Client: A lone arginine stands out among the acidic, polar and hydrophobic residues of this site on the serine/threonine-protein kinase HipA.

The target sequence is: MRIAQILYKGERAGVLTQLDNGRFHFIYNEDWLNDDSKPSISLTLPKNQKEFDSETLFPFFYHLLPEGVNKRMICKTYKIDEDDAFGILLKASKIDTIGAVTIERV

The starting nanobody is: EVQLVESGGGLVQAGGSLRLSCAASGFLIIVSRMGWYRQAPGKQRVVVASINGNGNTEYPDSVKGRFTISRDNAKNTVYLQMNSLKPEDTAVYYCAKYRGRSGNDPHWGQGTQVTVSS

Predicted complex (target, then binder):
Amino acid sequence: MRIAQILYKGERAGVLTQLDNGRFHFIYNEDWLNDDSKPSISLTLPKNQKEFDSETLFPFFYHLLPEGVNKRMICKTYKIDEDDAFGILLKASKIDTIGAVTIERV
Amino acid sequence: EVQLVESGGGLVQAGGSLRLSCAASGFLIIVSRMGWYRQAPGKQRVVVASINGNGNTEYPDSVKGRFTISRDNAKNTVYLQMNSLKPEDTAVYYCAKYRGRSGNDPHWGQGTQVTVSS
């Protein structure tokens, strides 16, 4: 099981988990959920629901992954399977921060 | 079901130290606001430490510098390290999980007795 803290503009918004069966779980931090001034991190992860489950990496996180040459370079450099989306996400977030979201391994 | 189980209380001499533990189940402490409260005989239950999902801590002046709240997210456990204990710290100590926006009705544990002798 692998766990990542999801930050939005430097503040912890939620937790992304890859379960041992390969499924993904996302849960909002309660303070984030209860604060109407804080946005949903994605339209597909709306704050009217506290937690989400998926067989595959949620689209929001999947679209943060590097593609093409950058993906291959990260996987080769850090010895990550190109099919390991969660592992790629963790390494890519340490190398380059894109937009308002950052990801910290727990 | 939310469950909170405190442990680590006992009798200690003034100037001593204790570490309280709160084992949580039915929710994740990493996404939650947690606290420690105490209640002395005949008094209201009052907060002595809190920690939010961002890891920010707060303490009243009466214990600041002596008490430290912390958590182990892997064990889903919250701790209270109490140093330089005084007889006035004698109380039942409760772990709390805050609820909703107001936090006015937390989930409570059963409590653990701390007695500080002079």

How do they meet?

Consultant: All structures and binding effects here are computed predictions, not laboratory measurements. Numbering runs sequentially along each chain, without an antibody scheme.

In the binder's CDR1 loop, I30 rests on target V15 and V106. Binder V31 lies against target V15, I27, Y28 and N29, and its backbone hydrogen-bonds to that of target E30. The CDR2 loop reaches the arginine, target R12, while CDR3 meets target E30, N34 and D36.

Client: Binder S32, in CDR1, grazes target E30. How does S32R fare against the start?

Consultant: It fares far worse, with no reliable binding pose predicted. A nearby glutamate might seem to invite arginine, and the contacts do not explain the loss.

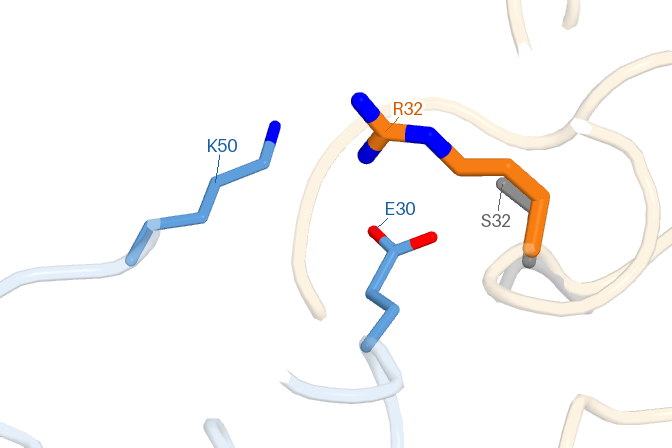
S32R near target E30 and K50, with the old side chain gray, the new one orange and target residues blue. These views use one predicted model apiece and draw its polar contacts as dashes; only those that persist from model to model count as bonds in the text.

Client: Binder V31 covers the patch around target V15 and I27, while G53 in CDR2 skims target Q5, R12, N29 and D31. How does affinity change with V31L and G53I?

Consultant: Predicted affinity falls sharply, and no convincing complex forms. Leucine may fit the patch poorly, or isoleucine may dislike its polar surroundings; neither mutation can be singled out.

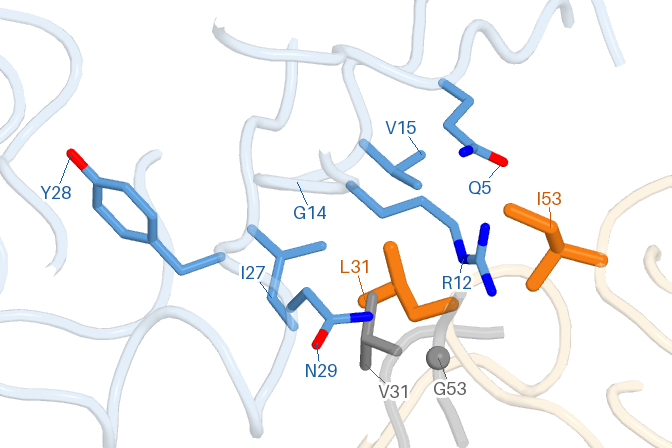
V31L and G53I with target Q5, R12, V15, I27, Y28 and N29.

Client: Binder N54, in CDR2, hydrogen-bonds to target R12's backbone. R101, in CDR3, lies against target N34, bonds to its backbone and forms a salt bridge with target D36. What is the effect of N54P with R101T?

Consultant: Strongly unfavourable: predicted binding suffers, leaving no dependable pose. Removing polar contacts from two loops at once is a plausible cause.

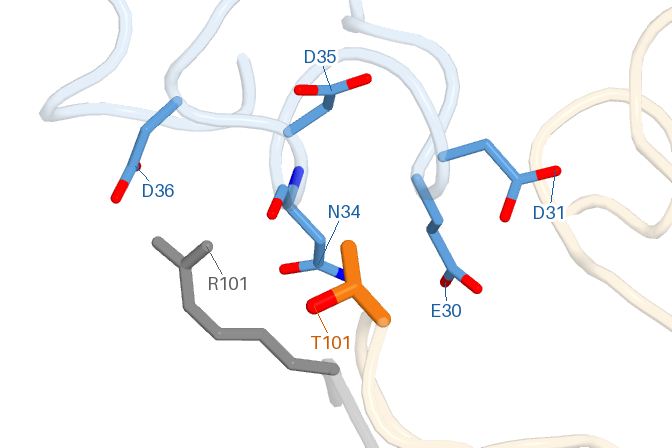
R101T laid onto the earlier design's pose, near target N34, D35 and D36.

Client: Binder G53 makes only those glancing contacts, and Y98 in CDR3 brushes target E30. Would G53T with Y98S strengthen binding?

Consultant: Yes, it is predicted to get stronger, making this the best design so far. T53 nestles against target N29, E30 and D31, hydrogen-bonding to D31 through both backbone and side chain. S98 bonds to target E30.

Binder R33 gains a backbone hydrogen bond to target E30 and a salt bridge with target D31, which binder N52 also contacts. These gains apparently outweigh the lost links from binder V31, N54 and K97 to target Y28, R12 and E30, respectively.

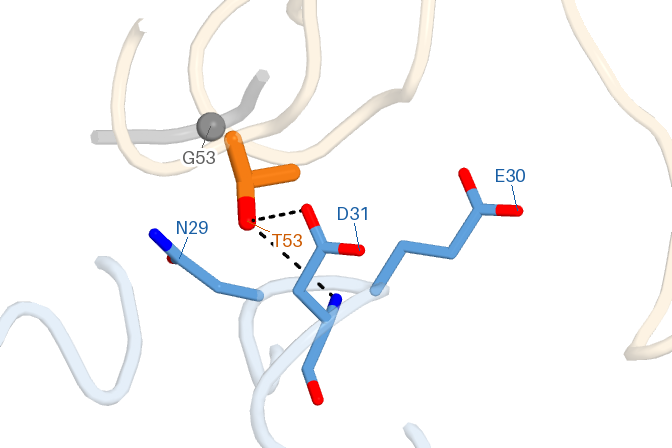
G53T beside target N29, E30 and D31.

Client: Building on that, binder T53 holds target D31, and S32 still grazes target E30. Is binding up, down or flat after S32Y and T53Q?

Consultant: Far down in the prediction, with no trustworthy pose. Losing threonine's hydrogen bonds may matter here, but the two effects cannot be separated.

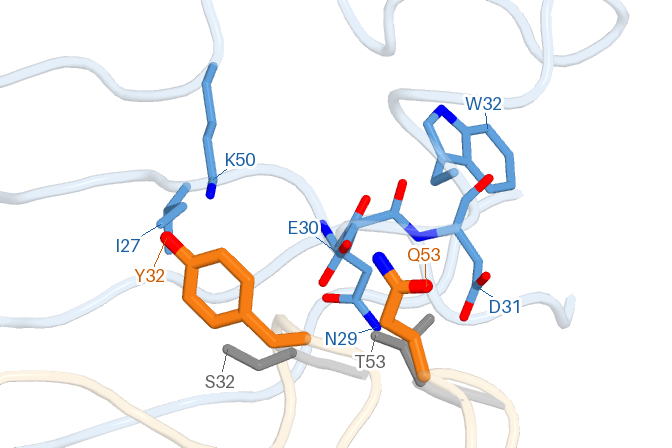
T53Q and S32Y laid onto the earlier design's pose, near target N29, E30, D31 and K50.

Client: Binder S98 hydrogen-bonds to target E30, which S32 only brushes. Are S32N and S98L together positive, negative or null for affinity?

Consultant: Null, most likely, by prediction, so neither is kept. N32 skims target E30 and K50, L98 has no lasting contact, and binder R33 loses its backbone bond to target E30. Those particular hydrogen bonds seem dispensable.

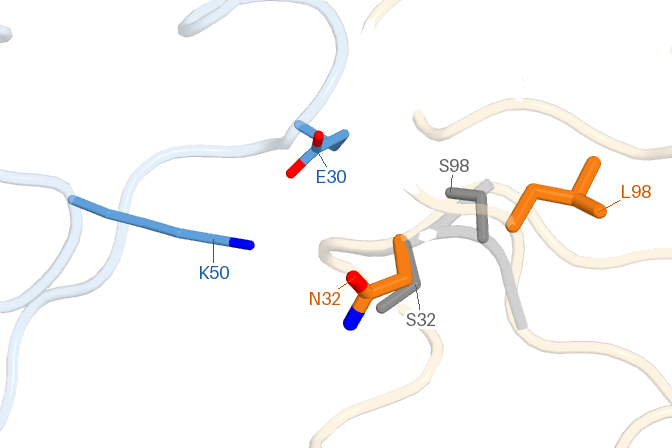
S32N and S98L with target E30 and K50.

Client: In CDR2, N54 now only grazes target R12 and D31, and G55 has no steady partner. How does the variant with N54Q and G55D fare?

Consultant: It fares better in the prediction and becomes the best design so far. Q54 lies along target R12 and hydrogen-bonds to its backbone, while D55 forms a salt bridge with it. Binder T53 stops packing against target E30. Engaging both the arginine's charge and its backbone probably explains the gain.

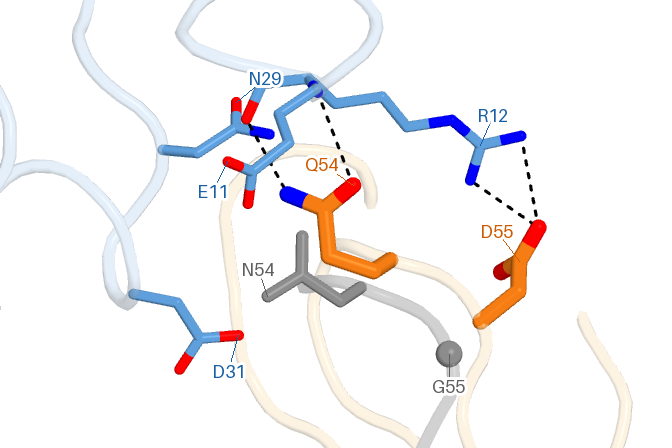
N54Q and G55D with target E11, R12, N29 and D31.

Client: Binder Q54 bonds to target R12, and S98 to target E30. What happens to affinity with Q54V and S98G?

Consultant: Predicted affinity falls. V54 still touches target R12, but its side chain cannot hydrogen-bond, and G98 hardly reaches target E30. Binder R101 also lets go of target N34 and D36, perhaps because glycine loosens CDR3.

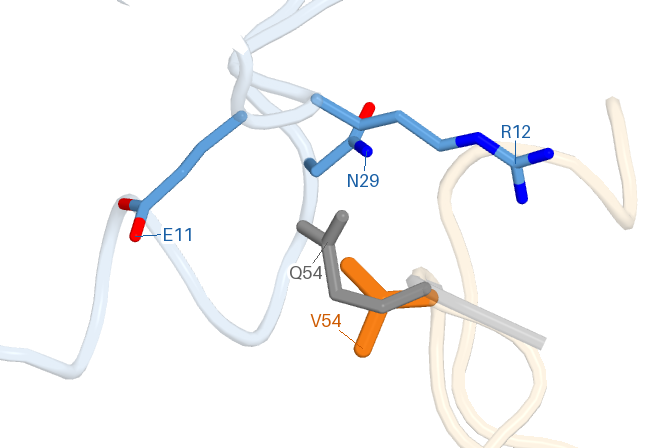
Q54V with target E11, R12 and N29.

Client: Binder L28, in CDR1, lightly touches target I3, V15 and T17. How would you characterise L28D?

Consultant: Unfavourable: modelled binding suffers. D28 finds no stable partner. Binder K97 regains its salt bridge with target E30, but binder R33 and S98 lose their bonds to it, and T53 no longer packs against target D31. A charge beside a largely hydrophobic patch may shift the fit.

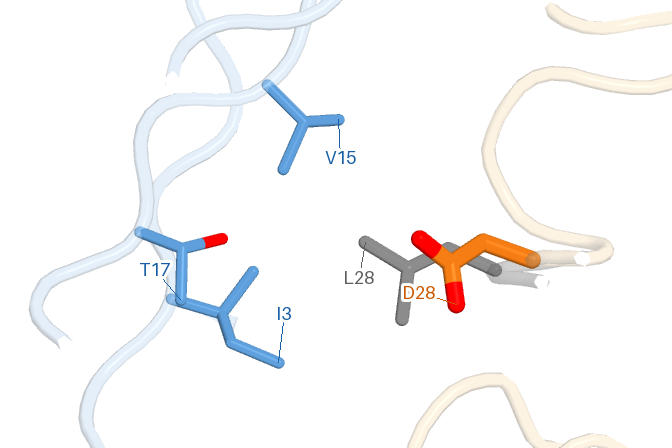
L28D with target I3, V15 and T17.

Client: Binder T53 sits against target N29 and D31 and hydrogen-bonds to the latter. Would T53Q alone strengthen binding?

Consultant: Yes, it is expected to, and this is now the best design so far. Q53 keeps the packing and trades the bonds to target D31 for a backbone hydrogen bond to target R12. Binder V31 regains target Y28, and binder S32 and K97 take over from R33 and S98 at target E30.

Glutamine's earlier appearance came with S32Y and without Q54 and D55, so its value probably depends on its neighbours.

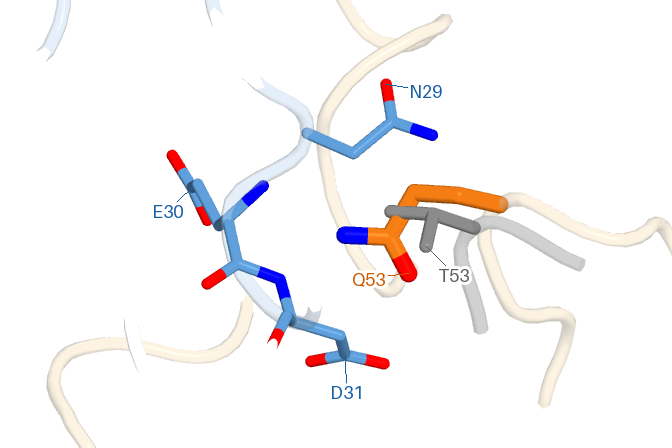
T53Q with target N29, E30 and D31.

Client: Binder I30 rests on target Q5, V15 and V106, and S32 now bonds to target E30. Up, down or flat after I30L and S32Y?

Consultant: Flat, as computed, so neither carries forward. L30 keeps the valine contacts, while Y32 leans on target E30 and hydrogen-bonds to target K50. That may offset the losses: binder V31's contact with target Y28, K97's salt bridge and R101's bond to target N34. Tyrosine evidently can fit here.

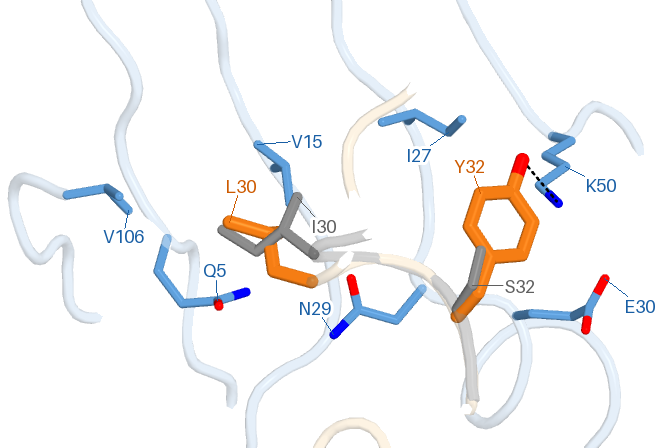
I30L and S32Y with target Q5, V15, E30, K50 and V106.

Client: In CDR3, K97 pairs with target E30, and R101 holds target N34 and D36. How do you rate K97L with R101F?

Consultant: Negative, most likely, and heavily so: no credible pose is predicted. Hydrophobic side chains cannot replace either salt bridge, which probably leaves the loop unanchored on this acidic surface.

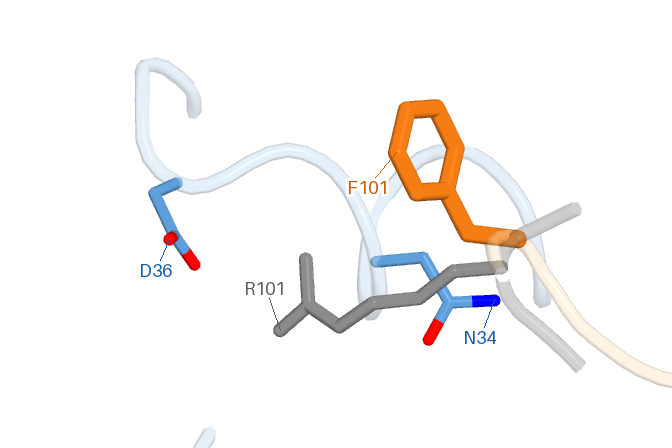
R101F laid onto the earlier design's pose, near target N34 and D36.

Client: Binder R99, also in CDR3, has no consistent target contact. How does R99K fare against the best design so far?

Consultant: About equally in the prediction, and it is not kept. Lysine finds no partner either and preserves the charge, so presumably little changes.

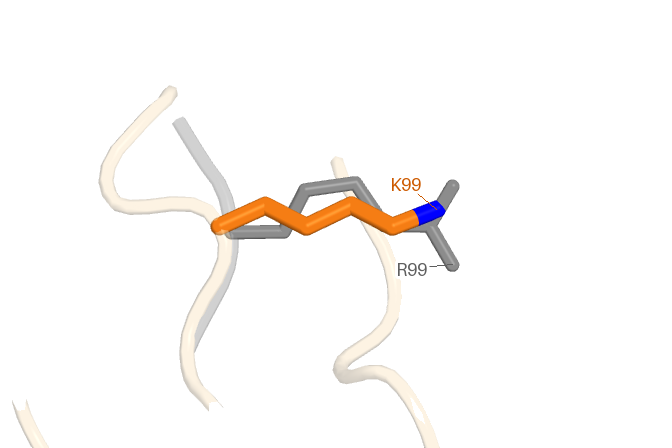
R99K, with no target residue close enough to draw.

Client: In CDR1, S32 bonds to target E30 and R33 pairs with target D31. How does affinity respond to S32G and R33W?

Consultant: Predicted affinity falls steeply, with no reliable pose. Losing both polar contacts could be responsible, as could tryptophan's bulk.

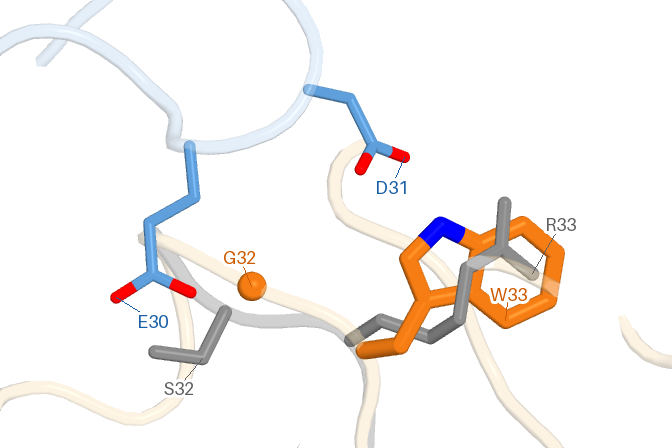
R33W and S32G laid onto the earlier design's pose, near target E30 and D31.

Client: Take binder I30, on target Q5 and the valines, and S32, bonded to target E30, again. What is the effect of I30L with S32K?

Consultant: Unfavourable: computed binding suffers. L30 keeps the valines, and K32 forms a salt bridge with target E30 but sits near the positive target K50. Binder K97 loses its own bridge, and V31 loses target Y28 and N29. Since I30L is tolerated alongside tyrosine, lysine is the likely cause, perhaps through repulsion and competition for the glutamate.

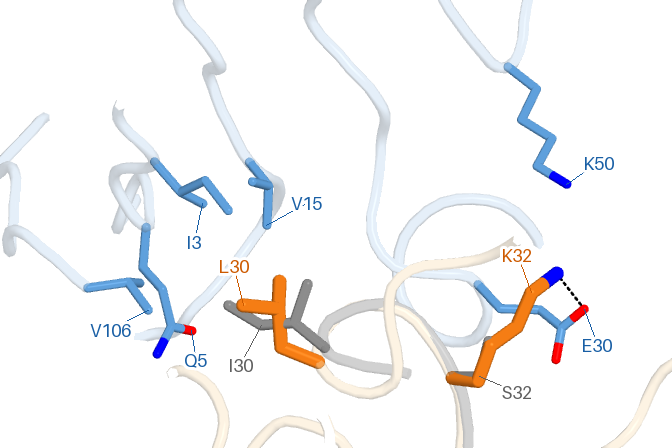
I30L and S32K with target Q5, V15, E30, K50 and V106.

Client: Binder D55 pairs with target R12, and R101 holds target N34 and D36. Would D55I with R101Q bind more strongly?

Consultant: No, binding is predicted to weaken instead. I55 rests against target R12, Q101 only skims target N34, and binder I30 loses target Q5. Packing apparently cannot make up for the missing salt bridges.

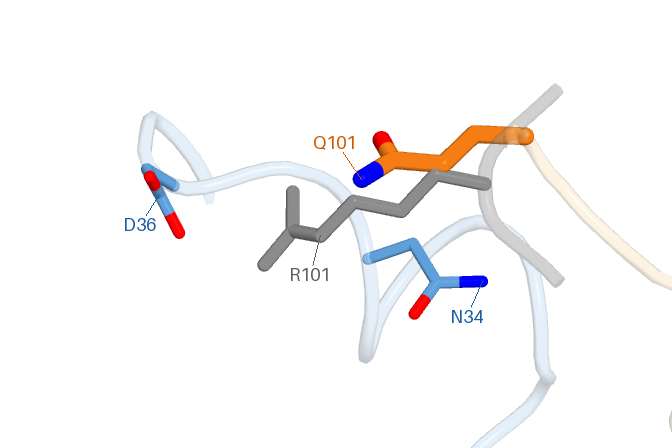
R101Q with target N34 and D36.

Client: Which design comes out best overall?

Consultant: The one carrying G53Q, N54Q, G55D and Y98S. It is predicted to bind far better than the start, with moderate confidence in its interface.

Its sequence is: EVQLVESGGGLVQAGGSLRLSCAASGFLIIVSRMGWYRQAPGKQRVVVASINQQDNTEYPDSVKGRFTISRDNAKNTVYLQMNSLKPEDTAVYYCAKSRGRSGNDPHWGQGTQVTVSS

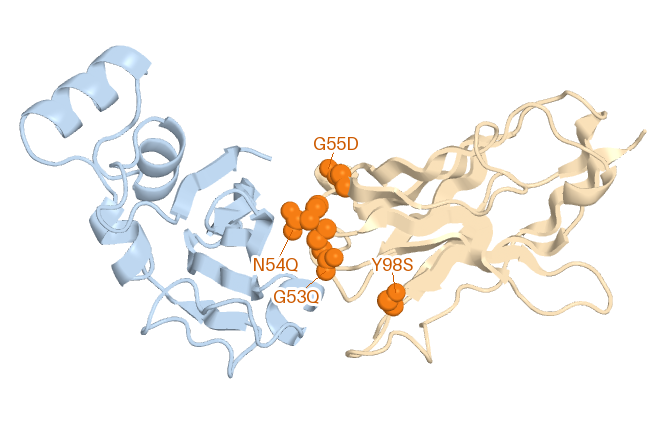
The whole final complex, with the target pale blue, the binder pale orange and side chains that differ from the start as orange spheres.

Client: What does this target want from a binder?

Consultant: The predictions favor aliphatic side chains at binder positions 30 and 31, over the patch around target V15. In CDR2 they favor polar residues: Q53 against target N29 and D31, with Q54 and an acidic D55 engaging target R12. Positive binder residues R33, K97 and R101 meet target D31, E30 and D36, respectively. Most of this evidence comes from paired mutations, so individual contributions are uncertain.

Binder positions 98 and 99 allow some variation, and position 32 can accept neutral polar residues, depending on context. The predictions argue against a positive charge at binder position 32, aspartate at 28, and trading the salt-bridging residues for uncharged ones.